The target is prefoldin subunit alpha from Candidatus Altarchaeota.

Target sequence: MKMEPSQDKENQVRGLLYQLEVGRKQLDQLVKQEQMIEGALMEINSTVDALNTLKNQKPGDAIMVQVGAGSFMKAKLEDTENVLVGIGAGMSVEKKIPDAVQALQERRTSLTESLKSLRKTMGELTLRIADLNAQAEKMMGPLA

Starting nanobody, numbered sequentially along the chain: EVQLVESGGGLVQAGGSLRLSCVASGITIENKYMAWYRQPPGNERDWVATIGRISPSYADSVKGRFTVSRDNAKNTLYLQMNSLEPEDTATYYCWDFRRRIWGQGTLVTVSS

Predicted complex (target, then binder):
């Protein structure tokens, strides 16, 4: 069944606008993922800094422990050789500090590559959205 | 009203350097996700670099040669381009992911 030229153009515009809506929502989701990855990287950086500080400390040394919202409490170190490292599902393993730093650095490298890949995908989607906008404007411009 | 204005483009010899600026108004760029794109003459626009809160990412073709940064006090995004090649010839655009706006572009021409 053939459609009228003007109705066919209207269907094409509706299709473009739908693709634009979908693309914009996808981009929003990728931005959220980017924020989560950067948050994880910031946490890794903070943890590595903290572990490197422990290399120069002894059991019984006073430390400040962040409790949130810019607040700290005083504590004393019990163990300056080992740390508990979370491995998911509420589980932790004990590692020597150098091994924990190495594992965190490897995770940092992996997340940095994921961030680059994500940003490349965001870039491609951004350009697709721009192309769809240009097509919609071209189809609507002579009448508007 | 939100605007992005690119500047700093021009003619430069291969091997040279150039710094592009993107001045933002109507938004604060601190900790915002922003990017540089480029469009070579007669070709599609390509992603160049993105900067987030703590680290930038670069396209493979510019990694090691280009650096994206920002000056929060001047509300300005920068692209430092070193070791320029004729293939870097393009109009360069600044992009803001949240507002989904482009700047007007600034032309960079690299002669051999």
């Amino acid at each position: 069944m053939k459609m009228e030229p003007s109705q066919d153009k209207e269907n094409q515009v509706r299709g473009l606008l739908y693709q634009l809506e979908v693309g914009r929502k996808q981009l929003d989701q990728l931005v959220k993922q980017e924020q989560m990855i950067e948050g994880a990287l910031m946490e890794i950086n903070s943890t590595v800094d903290a572990l490197n500080t422990l290399k120069n400390q002894k059991p019984g040394d006073a430390i400040m422990v962040q409790v949130g919202a810019g607040s700290f409490m005083k504590a004393k170190l019990e163990d300056t050789e080992n740390v508990l490292v979370g491995i998911g599902a509420g589980m932790s393993v004990e590692k020597k500090i150098p091994d924990a730093v190495q594992a965190l650095q490897e995770r940092r490298t992996s997340l940095t590559e994921s961030l680059k890949s994500l940003r490349k995908t965001m870039g491609e989607l951004t350009l697709r959205i721009a192309d769809l906008n240009a097509q919609a404007e071209k189809m609507m411009g002579p009448l508007a | 009203e939100v605007q992005l204005v690119e500047s700093g483009g021009g003619l430069v010899q291969a091997g040279g350097s150039l710094r592009l600026s993107c001045v933002a108004s109507g938004i604060t760029i601190e900790n915002k996700y922003m990017a540089w794109y480029r469009q070579p003459p007669g070709n599609e626009r390509d992603w160049v670099a993105t900067i987030g809160r703590i680290s930038p990412s670069y396209a493979d073709s510019v990694k090691g040669r280009f650096t994206v940064s920002r000056d929060n006090a001047k509300n300005t995004l920068y692209l430092q381009m070193n070791s320029l090649e004729p293939e870097d010839t393009a109009t360069y655009y600044c992009w803001d992911f949240r507002r989904r706006i482009w700047g007007q572009g600034t032309l960079v021409t690299v002669s051999s």

All structures and binding outcomes here are computed predictions, not measurements.

## Candidate 1: G52Q/P56E

The starting nanobody is the first reference, the design to beat. In its CDR2 loop, G52 grazes target E38 and R119, and P56 grazes R119. What happens with G52Q/P56E?

The candidate is predicted to bind far more weakly, so the reference stays. It has no reliable placement from which to read contacts. Glycine and proline both shape a backbone, so the loop may be distorted, but neither change can be blamed alone.

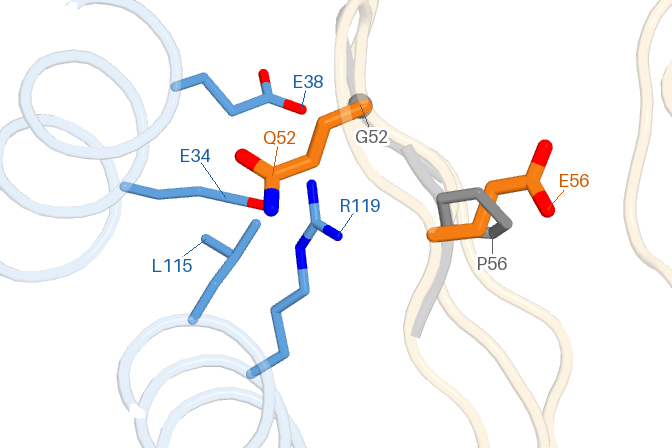
G52Q/P56E laid onto the reference pose near target E34, E38, L115 and R119, with old side chains gray, new ones orange and target residues blue. Throughout, dashed lines are the polar contacts of just the one model drawn; only those that persist from model to model count as bonds in the text.

## Candidate 2: R100E

Binder R100, in CDR3, forms a salt bridge with target D28. It also rests against target R24, another positive residue, and hydrogen-bonds to its backbone. How does the charge reversal R100E fare?

The modelled interaction gets stronger, and this becomes the reference. E100 forms a salt bridge with target R24 and a hydrogen bond to target N133. Turning repulsion into attraction probably outweighs the lost bonds. Elsewhere, binder Y33 leaves target E34, Q35 and E38 for M122.

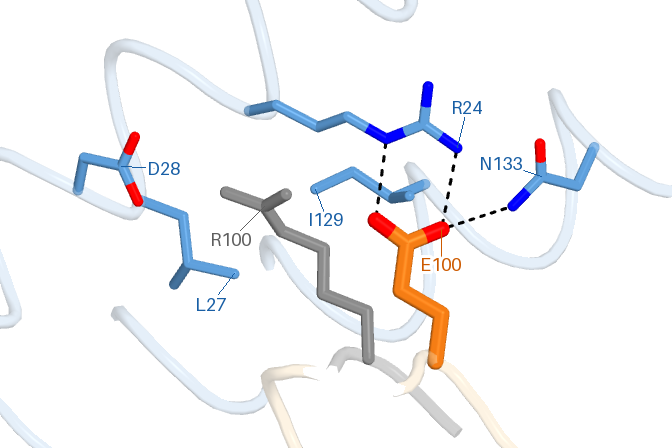
R100E with target R24, L27, D28, I129 and N133.

## Candidate 3: G52N/R53K

Binder G52 lightly brushes target E34, E38 and R119. Binder R53 lies against E38, holding it by a salt bridge and a backbone hydrogen bond, and also bonds to the backbone of target Q35. What does G52N/R53K do?

This candidate is expected to be a much weaker binder and is dropped. No dependable complex emerges. Because lysine keeps the positive charge, added bulk at 52 is a plausible cause, though the pair does not isolate it.

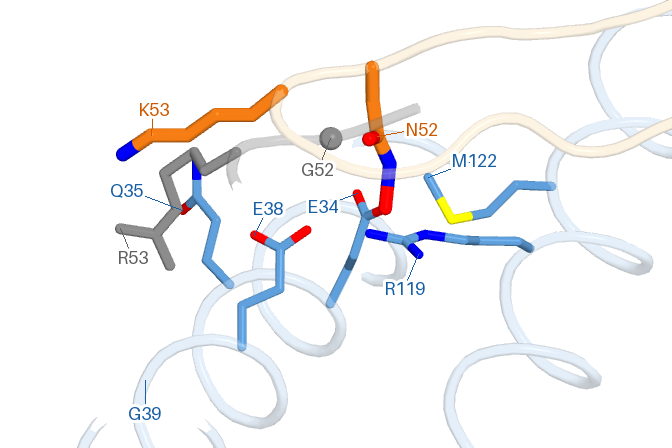
G52N/R53K with target E34, Q35, E38 and R119.

## Candidate 4: R53Y

Binder R53 still bonds to target E38 and the backbone of Q35. What follows when R53Y alone puts a neutral aromatic ring there?

It scores far below the reference, which stands. The nanobody cannot be placed with confidence. A likely explanation is that this version of the interface depends on arginine's side-chain bonds, especially the salt bridge that tyrosine cannot make.

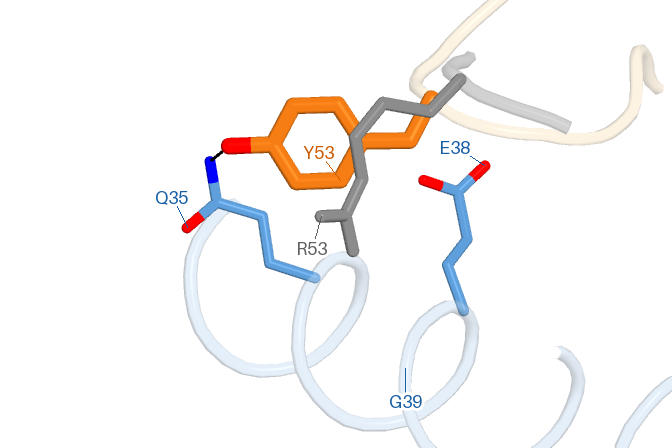
R53Y with target Q35, E38 and G39.

## Candidate 5: Y33H/I54H

Binder Y33, in CDR1, touches target M122. Binder I54, in CDR2, sits against target E38, L41 and M42, with a backbone hydrogen bond to E38. How does Y33H/I54H compare?

It is predicted to bind more tightly, and both changes carry forward. H33 keeps the M122 contact and now touches and hydrogen-bonds to target E34. H54 loses L41, stays against E38 and M42, and bonds to the backbone of E38. Compact, polar rings may suit this mix of acidic and greasy residues, though neither change can be credited separately.

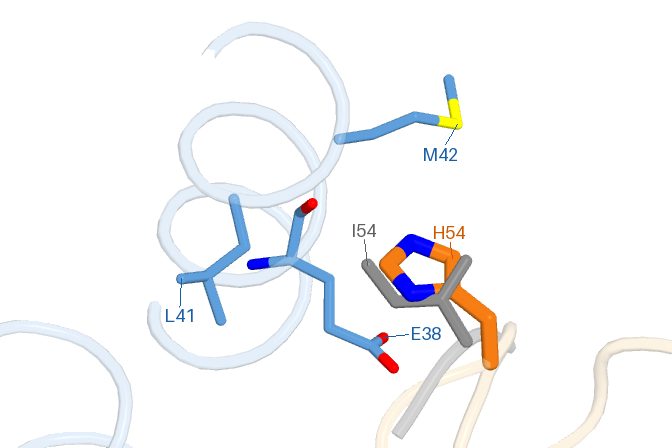
I54H with target E38, L41 and M42.

## Candidate 6: E30K

Binder E30, in CDR1, has no lasting contact with the target. What does reversing its charge with E30K do?

The modelled interaction is about the same, and the change is not kept. K30 finds no steady partner either, which probably explains why its charge matters so little.

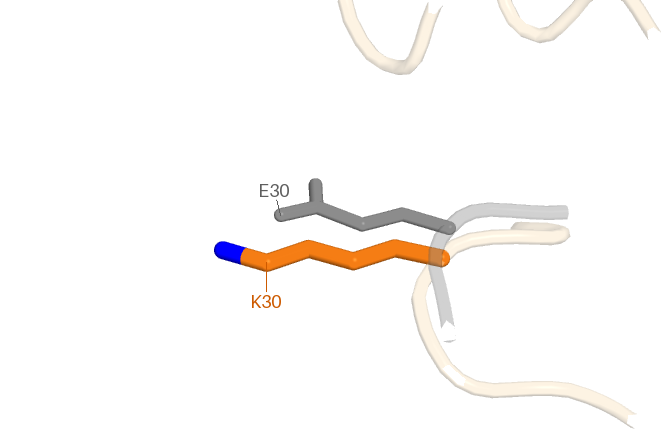
E30K, with no target residue near enough to be drawn.

## Candidate 7: G52P/R53G

Binder G52 grazes target E38 and R119, while binder R53 now makes only a backbone hydrogen bond to E38. What comes of G52P/R53G?

Predicted binding is far worse, and the reference is retained. The model offers no trustworthy bound arrangement. Proline restricts the backbone and glycine loosens it, so together they may reshape the part of CDR2 that meets E38.

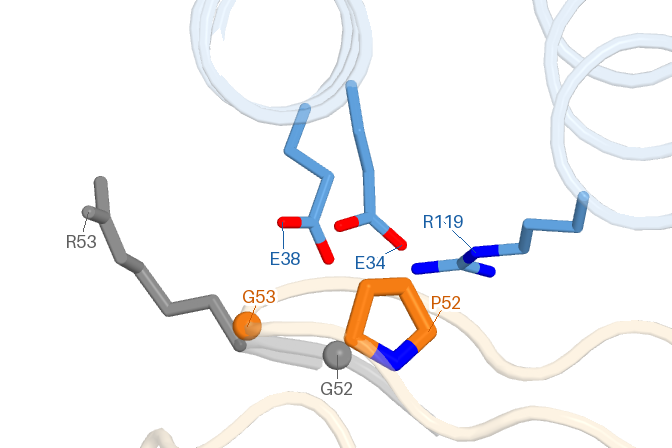
G52P/R53G laid onto the reference pose near target E34, E38 and R119.

## Candidate 8: S55Q/W95H

Binder S55, in CDR2, makes a backbone hydrogen bond to target R119, and binder W95, in CDR3, rests on target T126. Where does S55Q/W95H land?

It scores above the reference and replaces it. Q55 keeps the backbone bond and reaches target L41 and L115, while H95 still rests on T126. Glutamine's longer side chain plausibly helps by covering leucines that serine does not reach, but H95 may also contribute.

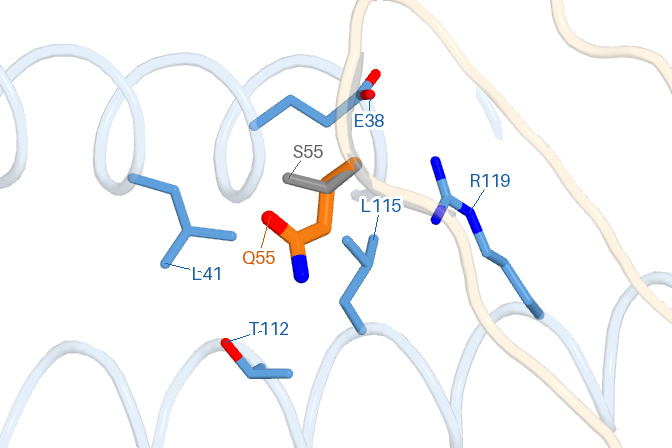
S55Q with target E38, L41, T112, L115 and R119.

## Candidate 9: F97W

Binder F97, in CDR3, lies against the hydrophobic target residues L27 and V31. What is the effect of the larger ring in F97W?

The candidate is predicted to bind about as well as the reference, so F97 stays. W97 keeps both contacts and also touches target D28. Phenylalanine probably covers the greasy patch adequately, and extending a ring toward an aspartate may add little.

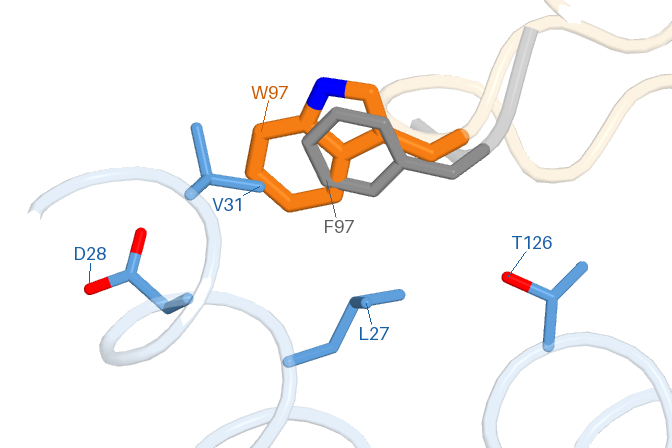
F97W with target L27, D28, V31 and T126.

## Candidate 10: R53Y

In the current reference, binder R53 meets the target through a backbone hydrogen bond to E38. How does R53Y fare in this setting?

It scores about level with the reference and is not adopted. Y53 preserves the backbone bond and touches target M42. The same change is very costly in candidate 4, where arginine has a salt bridge to lose. That bridge is already absent here, which may explain the tolerance: the effect of a change depends on the design around it.

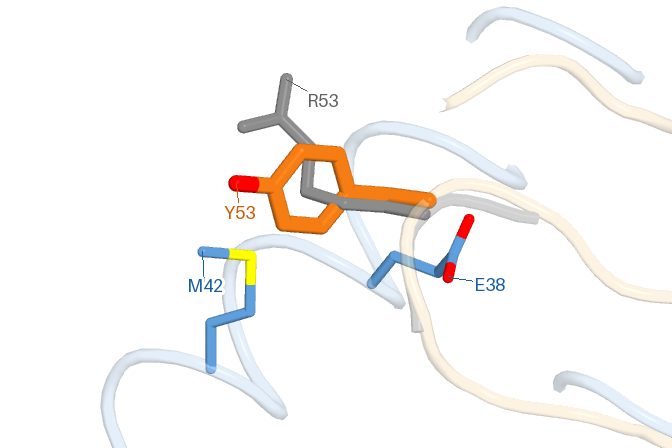
R53Y with target E38 and M42.

## Candidate 11: S57E

Binder S57, in CDR2, sits against target K116 and R119 and hydrogen-bonds to R119. What happens when S57E brings a negative charge beside these positive residues?

The modelled interaction gets much weaker, and S57 is kept. No reliable complex is predicted, so contacts cannot explain the result. Although the charges look complementary, glutamate may be too long for a spot where serine bonds at close range.

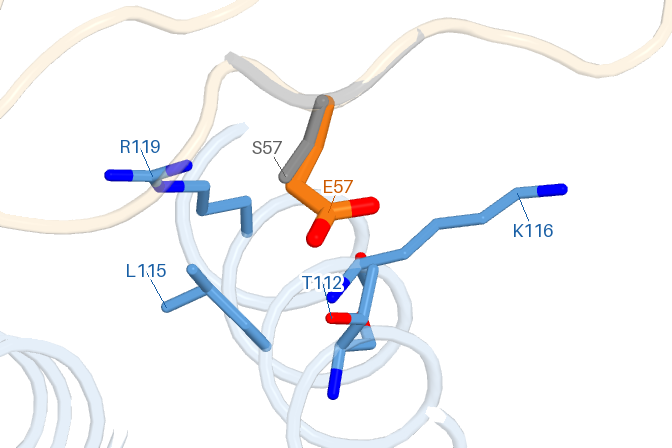
S57E laid onto the reference pose near target T112, L115, K116 and R119.

## Candidate 12: G52D/Q55Y

Binder G52 skims target E34, E38 and R119. Binder Q55 lies on target L41 and L115 and bonds through its backbone to R119. What does G52D/Q55Y bring?

A far weaker binder is expected, and the reference holds. Its position on the target is uncertain. Aspartate could crowd the site and repel the nearby glutamates, or tyrosine could fit poorly against the leucines; the pair cannot distinguish these.

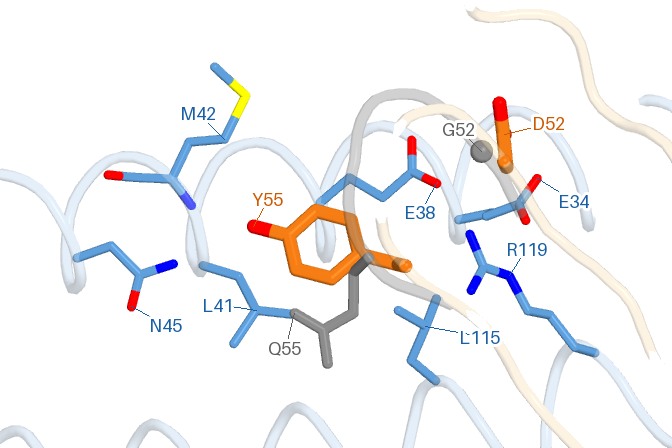
G52D/Q55Y with target E34, E38, L41, L115 and R119.

## Candidate 13: H33F/R53W

Binder H33 touches target E34 and M122 and hydrogen-bonds to E34, while binder R53 has its backbone bond to target E38. How does H33F/R53W turn out?

It is predicted to bind much worse and is set aside, with no convincing placement to inspect. Phenylalanine cannot make histidine's hydrogen bond, which may matter. Tyrosine at 53 is tolerated in this reference, but the larger tryptophan could still share the blame.

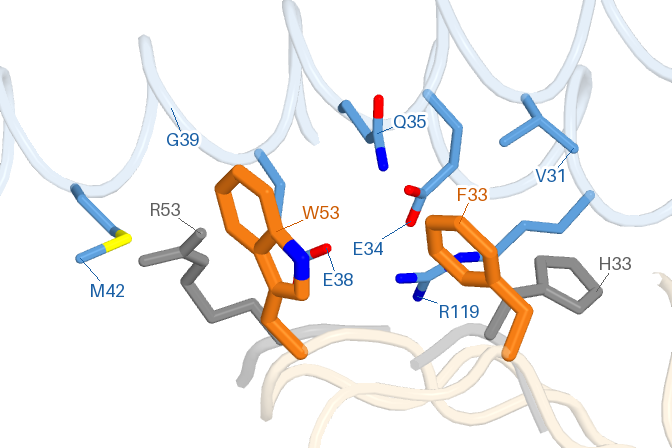
H33F/R53W with target V31, E34, Q35, E38 and M42.

## Candidate 14: G52A

Binder G52 makes only glancing contact with target E34, E38 and R119. What does adding a methyl group with G52A do?

Predicted binding is essentially unchanged, so glycine remains. A52 brushes the same residues, suggesting there is room for a methyl. Elsewhere, binder F97 gains target M122, and binder R98 touches target V31 and forms a salt bridge with D28, while binder W47 loses target R119. These shifts bring no clear net benefit.

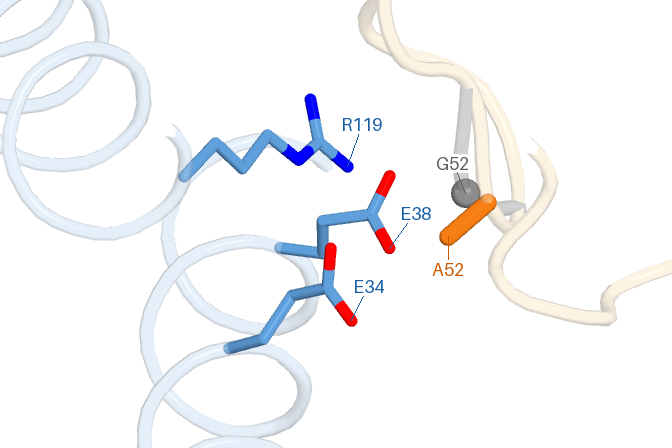
G52A with target E34, E38 and R119.

## Candidate 15: G52L

Binder G52 is again just within reach of target E34, E38 and R119. What about the branched, hydrophobic side chain of G52L?

This candidate scores far below the reference and is discarded. The model finds no credible way to seat it. Since alanine is tolerated and leucine is not, space at 52 is probably tight. That reading also fits the paired changes that put glutamine, asparagine, proline or aspartate there.

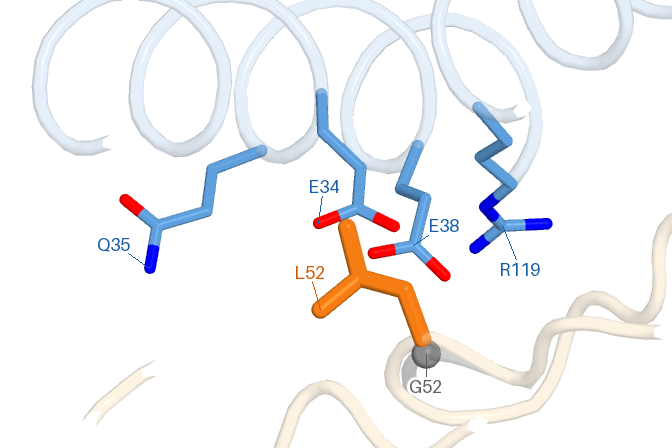
G52L laid onto the reference pose near target E34, Q35, E38 and R119.

## The design and its target

The best design overall is candidate 8, which carries Y33H/I54H/S55Q/W95H/R100E. It is predicted to bind far more tightly than the start, and its interface is modelled with confidence.

Final sequence: EVQLVESGGGLVQAGGSLRLSCVASGITIENKHMAWYRQPPGNERDWVATIGRHQPSYADSVKGRFTVSRDNAKNTLYLQMNSLEPEDTATYYCHDFRREIWGQGTLVTVSS

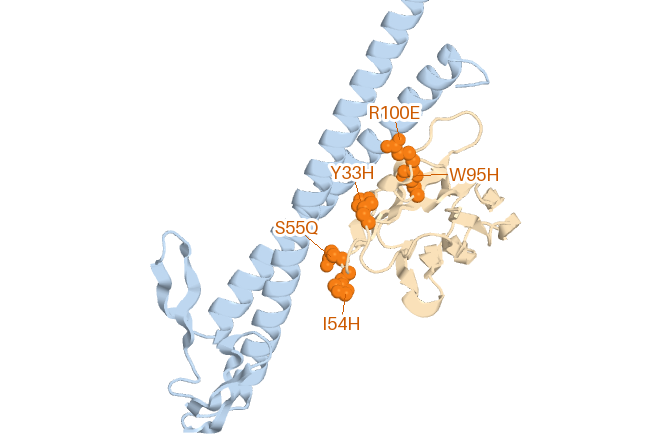
The whole final complex, with the target pale blue, the binder pale orange and side chains that differ from the start as orange spheres.

The predictions favor a binder that matches both the charged and the greasy parts of the target's helices. In CDR3, that means an acidic residue at 100 facing target R24 and N133, an aromatic ring at 97 over target L27 and V31, and a ring at 95 on target T126. In CDR1 and CDR2, they favor polar side chains that can also pack: H33 against target E34 and M122, H54 against M42, and Q55 against L41 and L115. The evidence for these three, and for H95, comes from paired changes.

The framework also carries much of the modelled interface, although no candidate tests it. Binder Y37, R45, W47 and W102 cover the target helix from R119 to A130, and binder D60 pairs with target K116.

Finally, the predictions favor keeping CDR2 close to target E38 and R119, with glycine or alanine at binder position 52, serine at 57, and the backbone hydrogen bonds from 53 and 55 intact. They argue against anything larger than alanine at 52, against glutamate at 57 despite its positive neighbors, and against removing the charge of binder R53 while it forms a salt bridge with target E38.